# Tuning a minibinder against a Rickettsia SCO1/SenC family protein

The starting design is an 85-residue helical minibinder that lies across a largely hydrophobic face of its target, a SCO1/SenC family protein from Rickettsia. All structures and binding effects here are computed, and none has been measured in the lab.

Target sequence: MIKIILKPIKFALKDQKGKVFNDKDLKEHLSLIYFGVTYSLDDENALKKIEDIIKILQKENIVVQTVFITLDPINDTSEVLKKYLENIDNNFIGLTGTIDDITQVANEFKVFYEPKTFDTETGKYELKHSNFVYLISSDGKFLKHYCLGLPKNDR

Starting binder sequence: MKTEEEKALDKKEKYLKKAIKKYKKRIKENGEGSSADKLVLALAKLQLKSARKYRKTGDPKDRLPVYGIPVEIVDAIVDEKDKRQ

Computed backbone of the complex, before any changes:
Amino acid sequence: MIKIILKPIKFALKDQKGKVFNDKDLKEHLSLIYFGVTYSLDDENALKKIEDIIKILQKENIVVQTVFITLDPINDTSEVLKKYLENIDNNFIGLTGTIDDITQVANEFKVFYEPKTFDTETGKYELKHSNFVYLISSDGKFLKHYCLGLPKNDR
Amino acid sequence: MKTEEEKALDKKEKYLKKAIKKYKKRIKENGEGSSADKLVLALAKLQLKSARKYRKTGDPKDRLPVYGIPVEIVDAIVDEKDKRQ
């Protein structure tokens, strides 16, 4: 049986310090990647949960690189990401870039998201998106993804 | 016919039971230096208890422990580390 080898992920983005971060920077590390926006409380809560997991694993001498990629690079500049992640934990790498670069990397991970909308009741912008976290091998290859969101238990 | 949440709970409980069996076996066979295995086992047991409680109560407060931290991710990370020894 011939196994199909998945194509490596390719991208180039800018981290919260303004430095280039690309797919080669995923090598030599197990990585968790989360896509979101800085103005979503749900995304902030998801990152805090991921950081709790990472802290527990670090006590077991398991090191995992954590990467946050914005879906709204116009609002979430490198400087915005820096302040945002300082409030969560210094270990997160925050990535932004051009709209085209973000669209490309989101498509490679099959992240679904809607255009940002303004909610007149709250006076805030929202961007709805899939709530997945992605596990990337030290070879830079996609291993698995997990849904952090739940099916709605509506009414 | 089952609701979407009932299907998700069934899938989650099935996974957690398998993970508990898996890590109990690994701990028995390895014994020493398996603190990461004990971590996954403890998390899986806690989440299974939470899932069973939520199924009975339907209380939103019981729902968050079931889905909040995906033990599936911790399991995958521990397994991937083992491959790298």

The binder's helix 4 runs over the target's strands and neighboring loops, with Ile73 against target Leu32, Val133 and Tyr146, and Ile77 against target Leu57, Val64 and Leu135. Its helix 2 meets a target helix, where binder Ser35 and Ala36 hydrogen-bond to Glu60. From helix 3, binder Arg63 and Tyr67 rest on Leu150 in the target's C-terminal loop.

Every mutation is in the binder, and each variant is compared with the parent, meaning the best design so far.

## 1. Arg84Tyr

Predicted affinity is essentially unchanged with Arg84Tyr. On helix 4, the arginine hydrogen-bonds to target Ser138. Tyrosine keeps that bond and also reaches the serine's backbone, which suggests that a polar contact matters more here than a positive charge. The parent keeps its arginine.

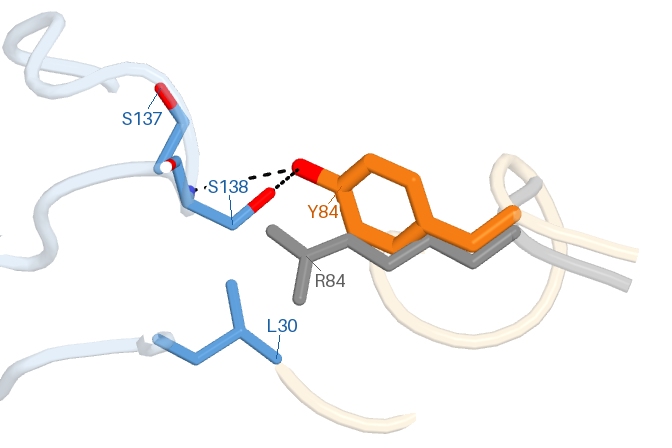
Arg84Tyr beside target Leu30, Ser137 and Ser138, with the old side chain in gray, the new one in orange and target residues in blue. Here and below, any dashes link polar atoms that lie close in one sampled model; the discussion ignores those that don't recur across predictions.

## 2. Ala8Glu + Ala76Glu

Ala8Glu + Ala76Glu is predicted to bind worse and is set aside. Ala8, on helix 1, only grazes target Pro151, while Ala76, on helix 4, brushes target Leu135, Lys144 and Tyr146. The variant cannot be placed reliably on the target. Either glutamate may bring too much bulk and charge to a mostly nonpolar spot.

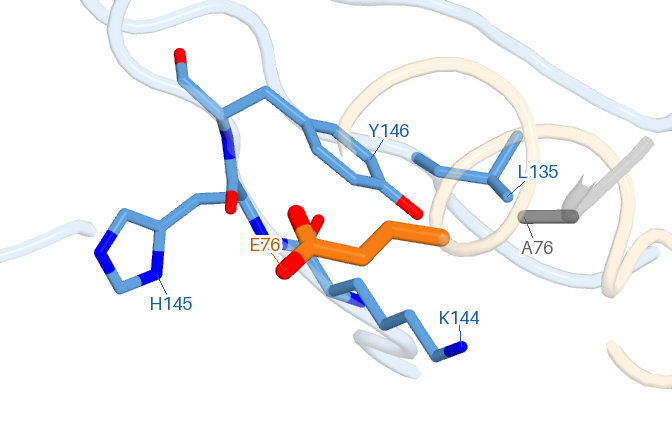
Ala76Glu, overlaid on the parent's pose, near target Leu135, Lys144 and Tyr146.

## 3. Ala76Val + Ile77Asn + Lys81Ala

With Ala76Val + Ile77Asn + Lys81Ala, predicted affinity falls, so the parent stays. No dependable binding arrangement emerges. Asparagine would put a polar amide where Ile77 meets target Leu57, Val64 and Leu135, a plausible cost. However, valine also adds bulk at 76 and alanine shortens the side chain lying on target Ile62, so the cause is unresolved.

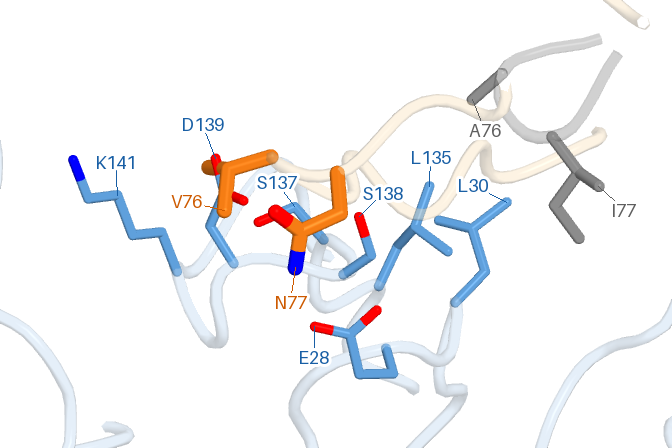
Ile77Asn and Ala76Val, superimposed on the parent's pose, with target Leu30, Leu135 and Ser138.

## 4. Ser35Ile + Glu72Gly + Ile73Ala

Ser35Ile + Glu72Gly + Ile73Ala is expected to be a much weaker binder and is dropped. Its position on the target is uncertain, but the chemistry suggests several losses. Isoleucine lacks the hydroxyl that Ser35 offers target Glu60. Glycine removes the side chain resting on target Tyr146 and may loosen helix 4. Alanine is probably too small to cover target Leu32 and Val133 as Ile73 does.

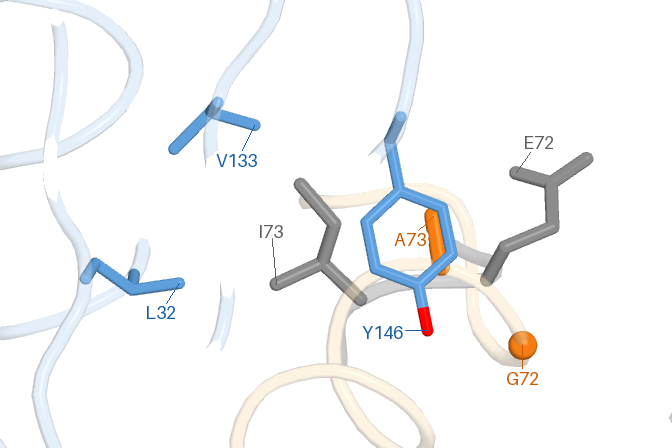
Ile73Ala and Glu72Gly, laid onto the parent's pose, facing target Leu32, Val133 and Tyr146.

## 5. Leu39Asn

Predicted affinity is lower for Leu39Asn, which is not kept. The leucine, on helix 2, sits against target Ile56, and without it the model finds no convincing binding mode. Asparagine may give up that nonpolar contact without placing its amide where it can compensate.

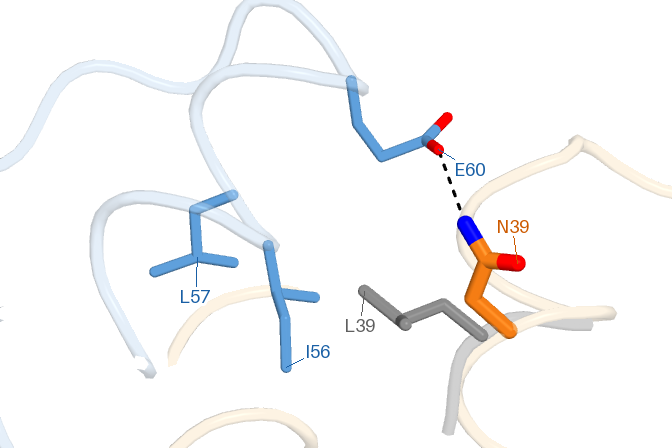
Leu39Asn next to target Ile56, Leu57 and Glu60.

## 6. Glu72Asp + Ala76Leu

Glu72Asp + Ala76Leu is predicted to be very damaging, and the parent stands. There is no trustworthy pose to inspect. Aspartate keeps the charge but has less chain to lay against target Tyr146, while leucine may overfill the space beside target Leu135 and Tyr146. Either could push helix 4 out of place.

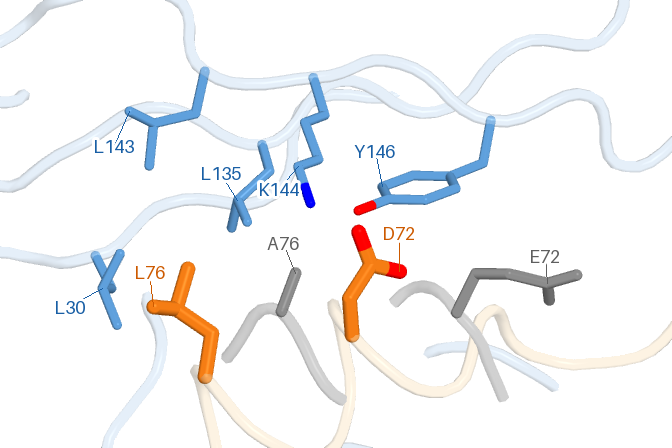
Ala76Leu and Glu72Asp, overlaid on the parent's pose, near target Leu135, Leu143 and Tyr146.

## 7. Glu5Leu + Glu72Leu + Val78Arg

For Glu5Leu + Glu72Leu + Val78Arg, predicted affinity falls sharply, and none is retained. In the parent, Glu72 rests on target Tyr146, while Glu5 (helix 1) and Val78 (helix 4) just skim target Asn153 and Ile62, respectively. The variant has no well-defined placement, so contacts cannot explain the drop. Every substitution at 72 so far accompanies a large loss, though never alone.

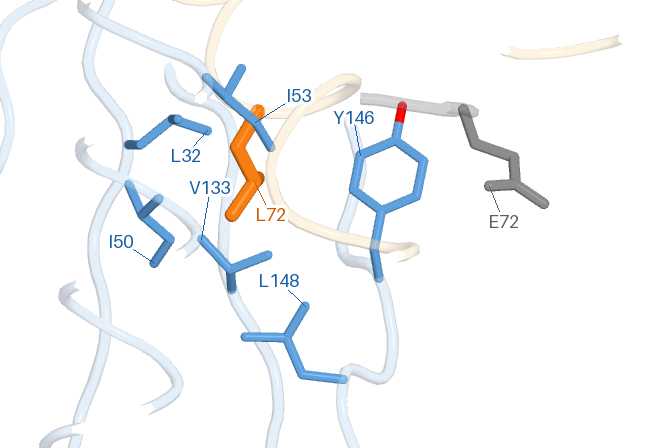
Glu72Leu, superimposed on the parent's pose, with target Val133, Tyr146 and Leu148.

## 8. Lys81Val

Lys81Val is expected to be a much stronger binder and becomes the parent. Both side chains lie against target Ile62, but valine does so with a compact hydrocarbon group instead of a flexible, charged chain, probably a better match for isoleucine.

Contacts also shift elsewhere. Binder Tyr67 gains a backbone hydrogen bond with target Lys49, Ile69 meets target Ile56, and Pro70 leaves target Leu148. Part of the benefit may come from this reseating.

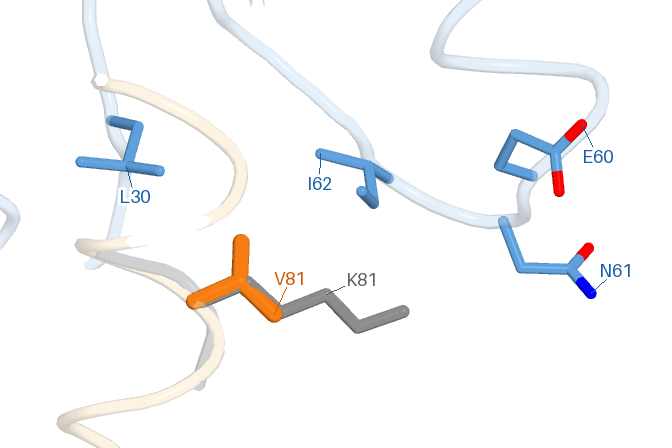
Lys81Val alongside target Leu30, Asn61 and Ile62.

## 9. Thr3Ser + Leu39Ile + Gly68Ala

Thr3Ser + Leu39Ile + Gly68Ala is predicted to bind worse and goes no further. Leu39 now touches both Ile56 and Glu60 of the target, whereas isoleucine keeps only Glu60 and cannot hydrogen-bond through its side chain. Position 3 stays free of steady contacts, and position 68 still grazes target Lys49. Binder Val74 gains contact with target Ile53, but Arg84 loses its bond to target Ser138. The lost contacts may outweigh that gain.

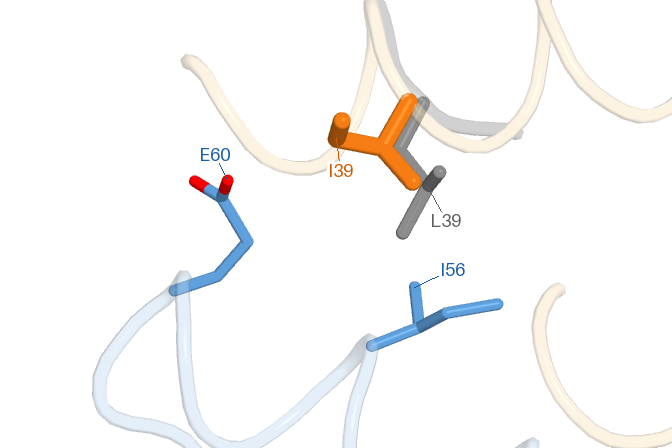
Leu39Ile beside target Ile56 and Glu60.

## 10. Arg26Lys + Leu39Thr

Predicted affinity rises with Arg26Lys + Leu39Thr, and both carry forward. Position 26, on helix 1, has no lasting target contact either way. Thr39 gives up target Ile56 but hydrogen-bonds to target Glu60, a trade that isoleucine's side chain cannot make. Its hydroxyl may also be better placed than asparagine's amide.

Binder Thr3 and the backbone at Glu5 gain hydrogen bonds to target Asp154, although this brings the negative charges of Glu5 and Asp154 close together. Thr39 is the more obvious contributor, but it is not tested alone.

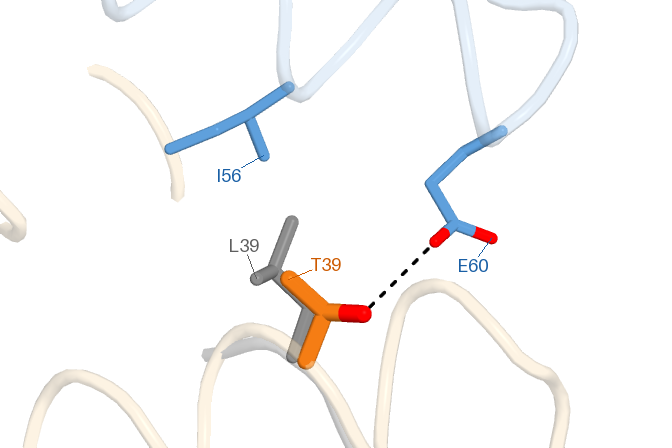
Leu39Thr with target Ile56 and Glu60.

## 11. Thr39Asn + Arg63His + Pro70Ile

Predicted affinity is far lower for Thr39Asn + Arg63His + Pro70Ile, so it is discarded. The complex is too uncertain to show new contacts. Asparagine may disturb Thr39's bond to target Glu60. Histidine probably lacks the reach of Arg63, which bonds to the backbone of target Pro151 and lies on Asn153. Replacing Pro70 could relax the loop that rests on target Ile53 and Leu148.

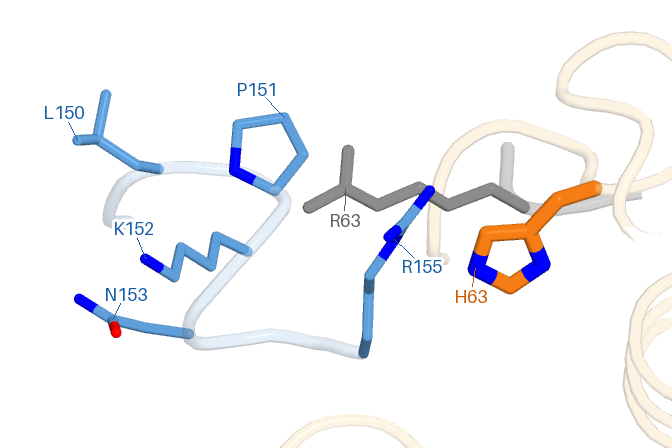
Arg63His near target Leu150, Pro151 and Asn153.

## 12. Ile73Glu + Val74Ile

Ile73Glu + Val74Ile is predicted to bind much worse, leaving the parent in place. Ile73 sits among target Leu32, Ile53 and Tyr146, and Val74 also touches Ile53. No credible pose results. Burying a carboxylate in this hydrophobic patch is the likelier problem, though the extra carbon at 74 could add crowding.

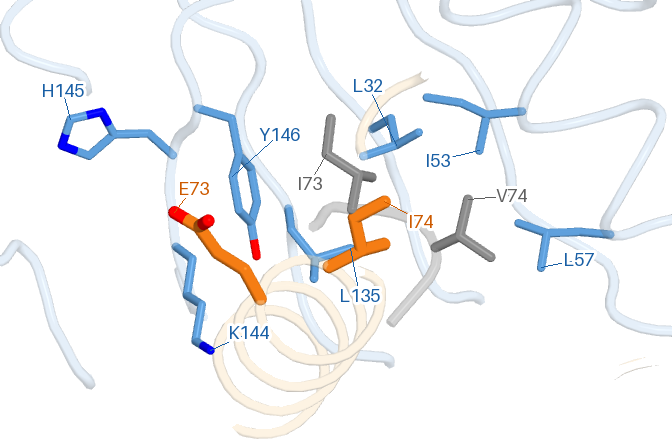
Ile73Glu and Val74Ile, laid onto the parent's pose, facing target Leu32, Ile53 and Tyr146.

## 13. Arg63Lys + Arg84Asp

Arg63Lys + Arg84Asp is expected to be a weaker binder and is not adopted. Lysine only brushes target Leu150 and Pro151, losing arginine's backbone hydrogen bond and its contact with target Asn153. Positive charge alone seems insufficient there. Asp84, much shorter than arginine or tyrosine, no longer bonds to target Ser138. Binder Thr3 and Glu4 also lose their hold on target Asp154.

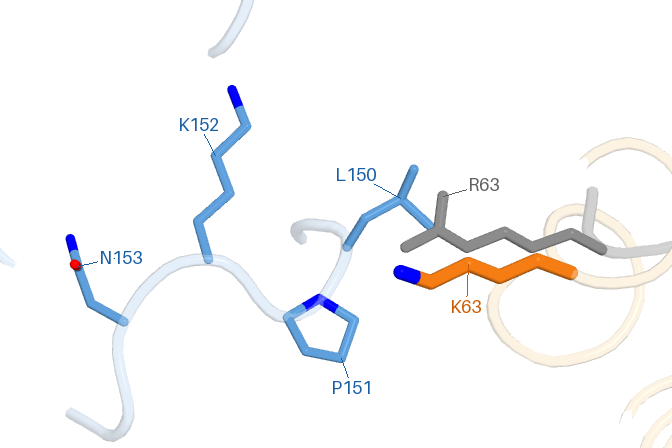
Arg63Lys beside target Leu150, Pro151 and Asn153.

## 14. Glu5Leu + Arg63Leu

Glu5Leu + Arg63Leu is predicted to be damaging, and the parent is unchanged. Leu5 removes the charge next to target Asp154 and settles on target Pro151, but loses the backbone bond to Asp154 and the contact with Arg155. Leu63 merely skims target Leu150, with no bond to Pro151. Binder Thr3 and Glu4 again let go of Asp154. Since that happens in both this variant and the previous one, Arg63 may help position the target's tail.

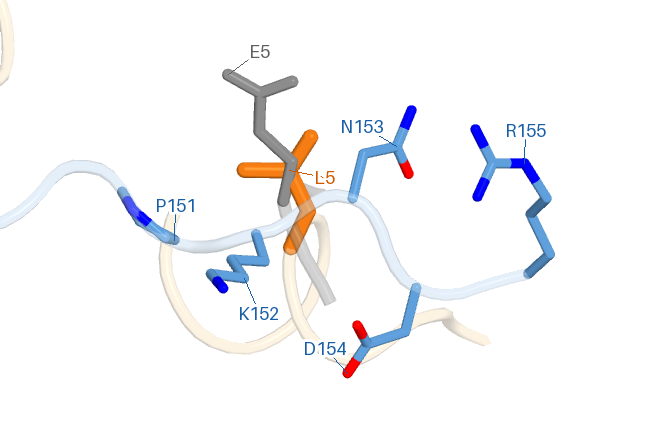
Glu5Leu with target Pro151, Asp154 and Arg155.

## 15. Tyr23Arg + Pro65Arg + Ile77Val

Tyr23Arg + Pro65Arg + Ile77Val is predicted to be advantageous and becomes the parent. Val77 keeps target Leu57 and Val64 but no longer reaches Leu135. Positions 23 (helix 1) and 65 (helix 3) have no steady target contact before or after. Binder Glu5 picks up target Asn153, while Ile69 loses target Asp52. These contacts do not clearly explain the gain, though removing a proline might steady helix 3.

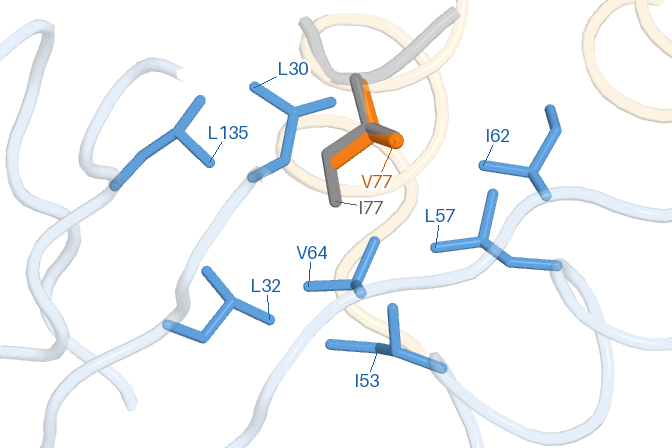
Ile77Val among target Leu57, Val64 and Leu135.

## 16. Glu5Asp + Gly33Asn

Predicted affinity is higher with Glu5Asp + Gly33Asn, and both are kept. Asp5 retains the backbone hydrogen bond to target Asp154, but its shorter side chain no longer holds a negative charge close to it. Reduced repulsion may outweigh the lost contacts with target Asn153 and Arg155. Binder Thr3 also loses its bond to Asp154, and Tyr54 no longer packs against Arg155. Position 33 lies in a loop without steady target contact, so any contribution from it is probably indirect.

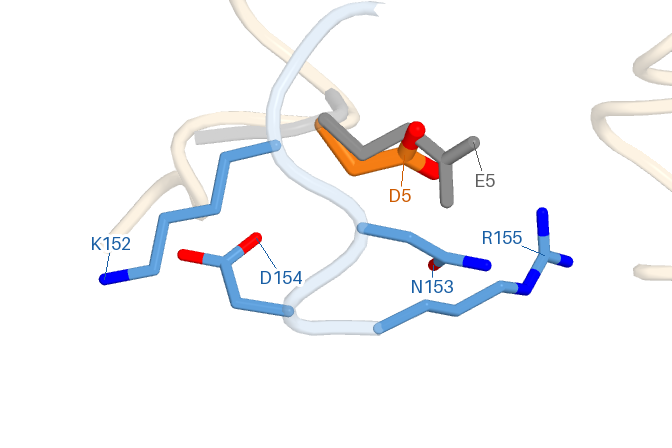
Glu5Asp near target Asn153, Asp154 and Arg155.

## The best design

Variant 16 is the best overall, with a confidently modelled interface and much higher predicted affinity than the start. It carries Glu5Asp + Tyr23Arg + Arg26Lys + Gly33Asn + Leu39Thr + Pro65Arg + Ile77Val + Lys81Val.

Final binder sequence: MKTEDEKALDKKEKYLKKAIKKRKKKIKENGENSSADKTVLALAKLQLKSARKYRKTGDPKDRLRVYGIPVEIVDAVVDEVDKRQ

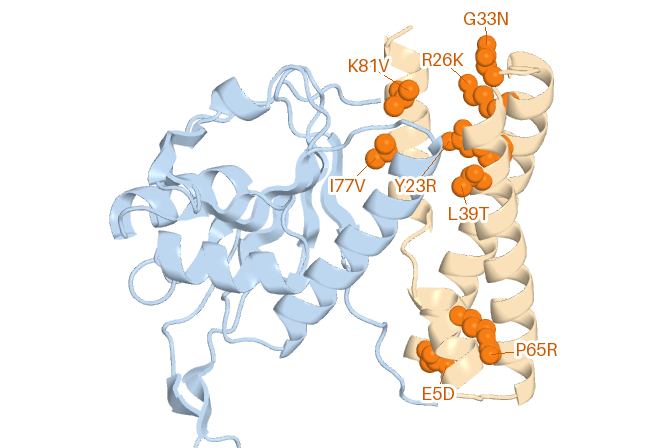
The final complex, with the target in pale blue, the binder in pale orange and side chains that differ from the start as orange spheres.

## What this target wants

The predictions favor a nonpolar stripe along binder helix 4. Ile73 covers target Leu32, Ile53 and Tyr146, Val74 adds to the Ile53 contact, Val77 meets target Leu57 and Val64, and Val81 meets target Ile62. Valine at 81 is the only gain isolated to a single mutation. Binder Tyr67, Ile69 and Pro70 extend this surface over target Ile56, Leu148 and Leu150.

Around the stripe, they favor well-placed hydrogen bonds: the small hydroxyl side chains of binder Ser35 and Thr39 for target Glu60, Arg63 for the backbone of target Pro151, and a long polar side chain such as arginine or tyrosine at 84 for target Ser138. Aspartate at binder position 5 appears to preserve the backbone bond to target Asp154 while limiting repulsion.

They argue against asparagine at binder position 39, polar residues at 73 or 77, anything larger than alanine at 76, and replacing Arg63 or Glu72. Apart from asparagine at 39, these warnings come from combined mutations, so they remain inferences about each position.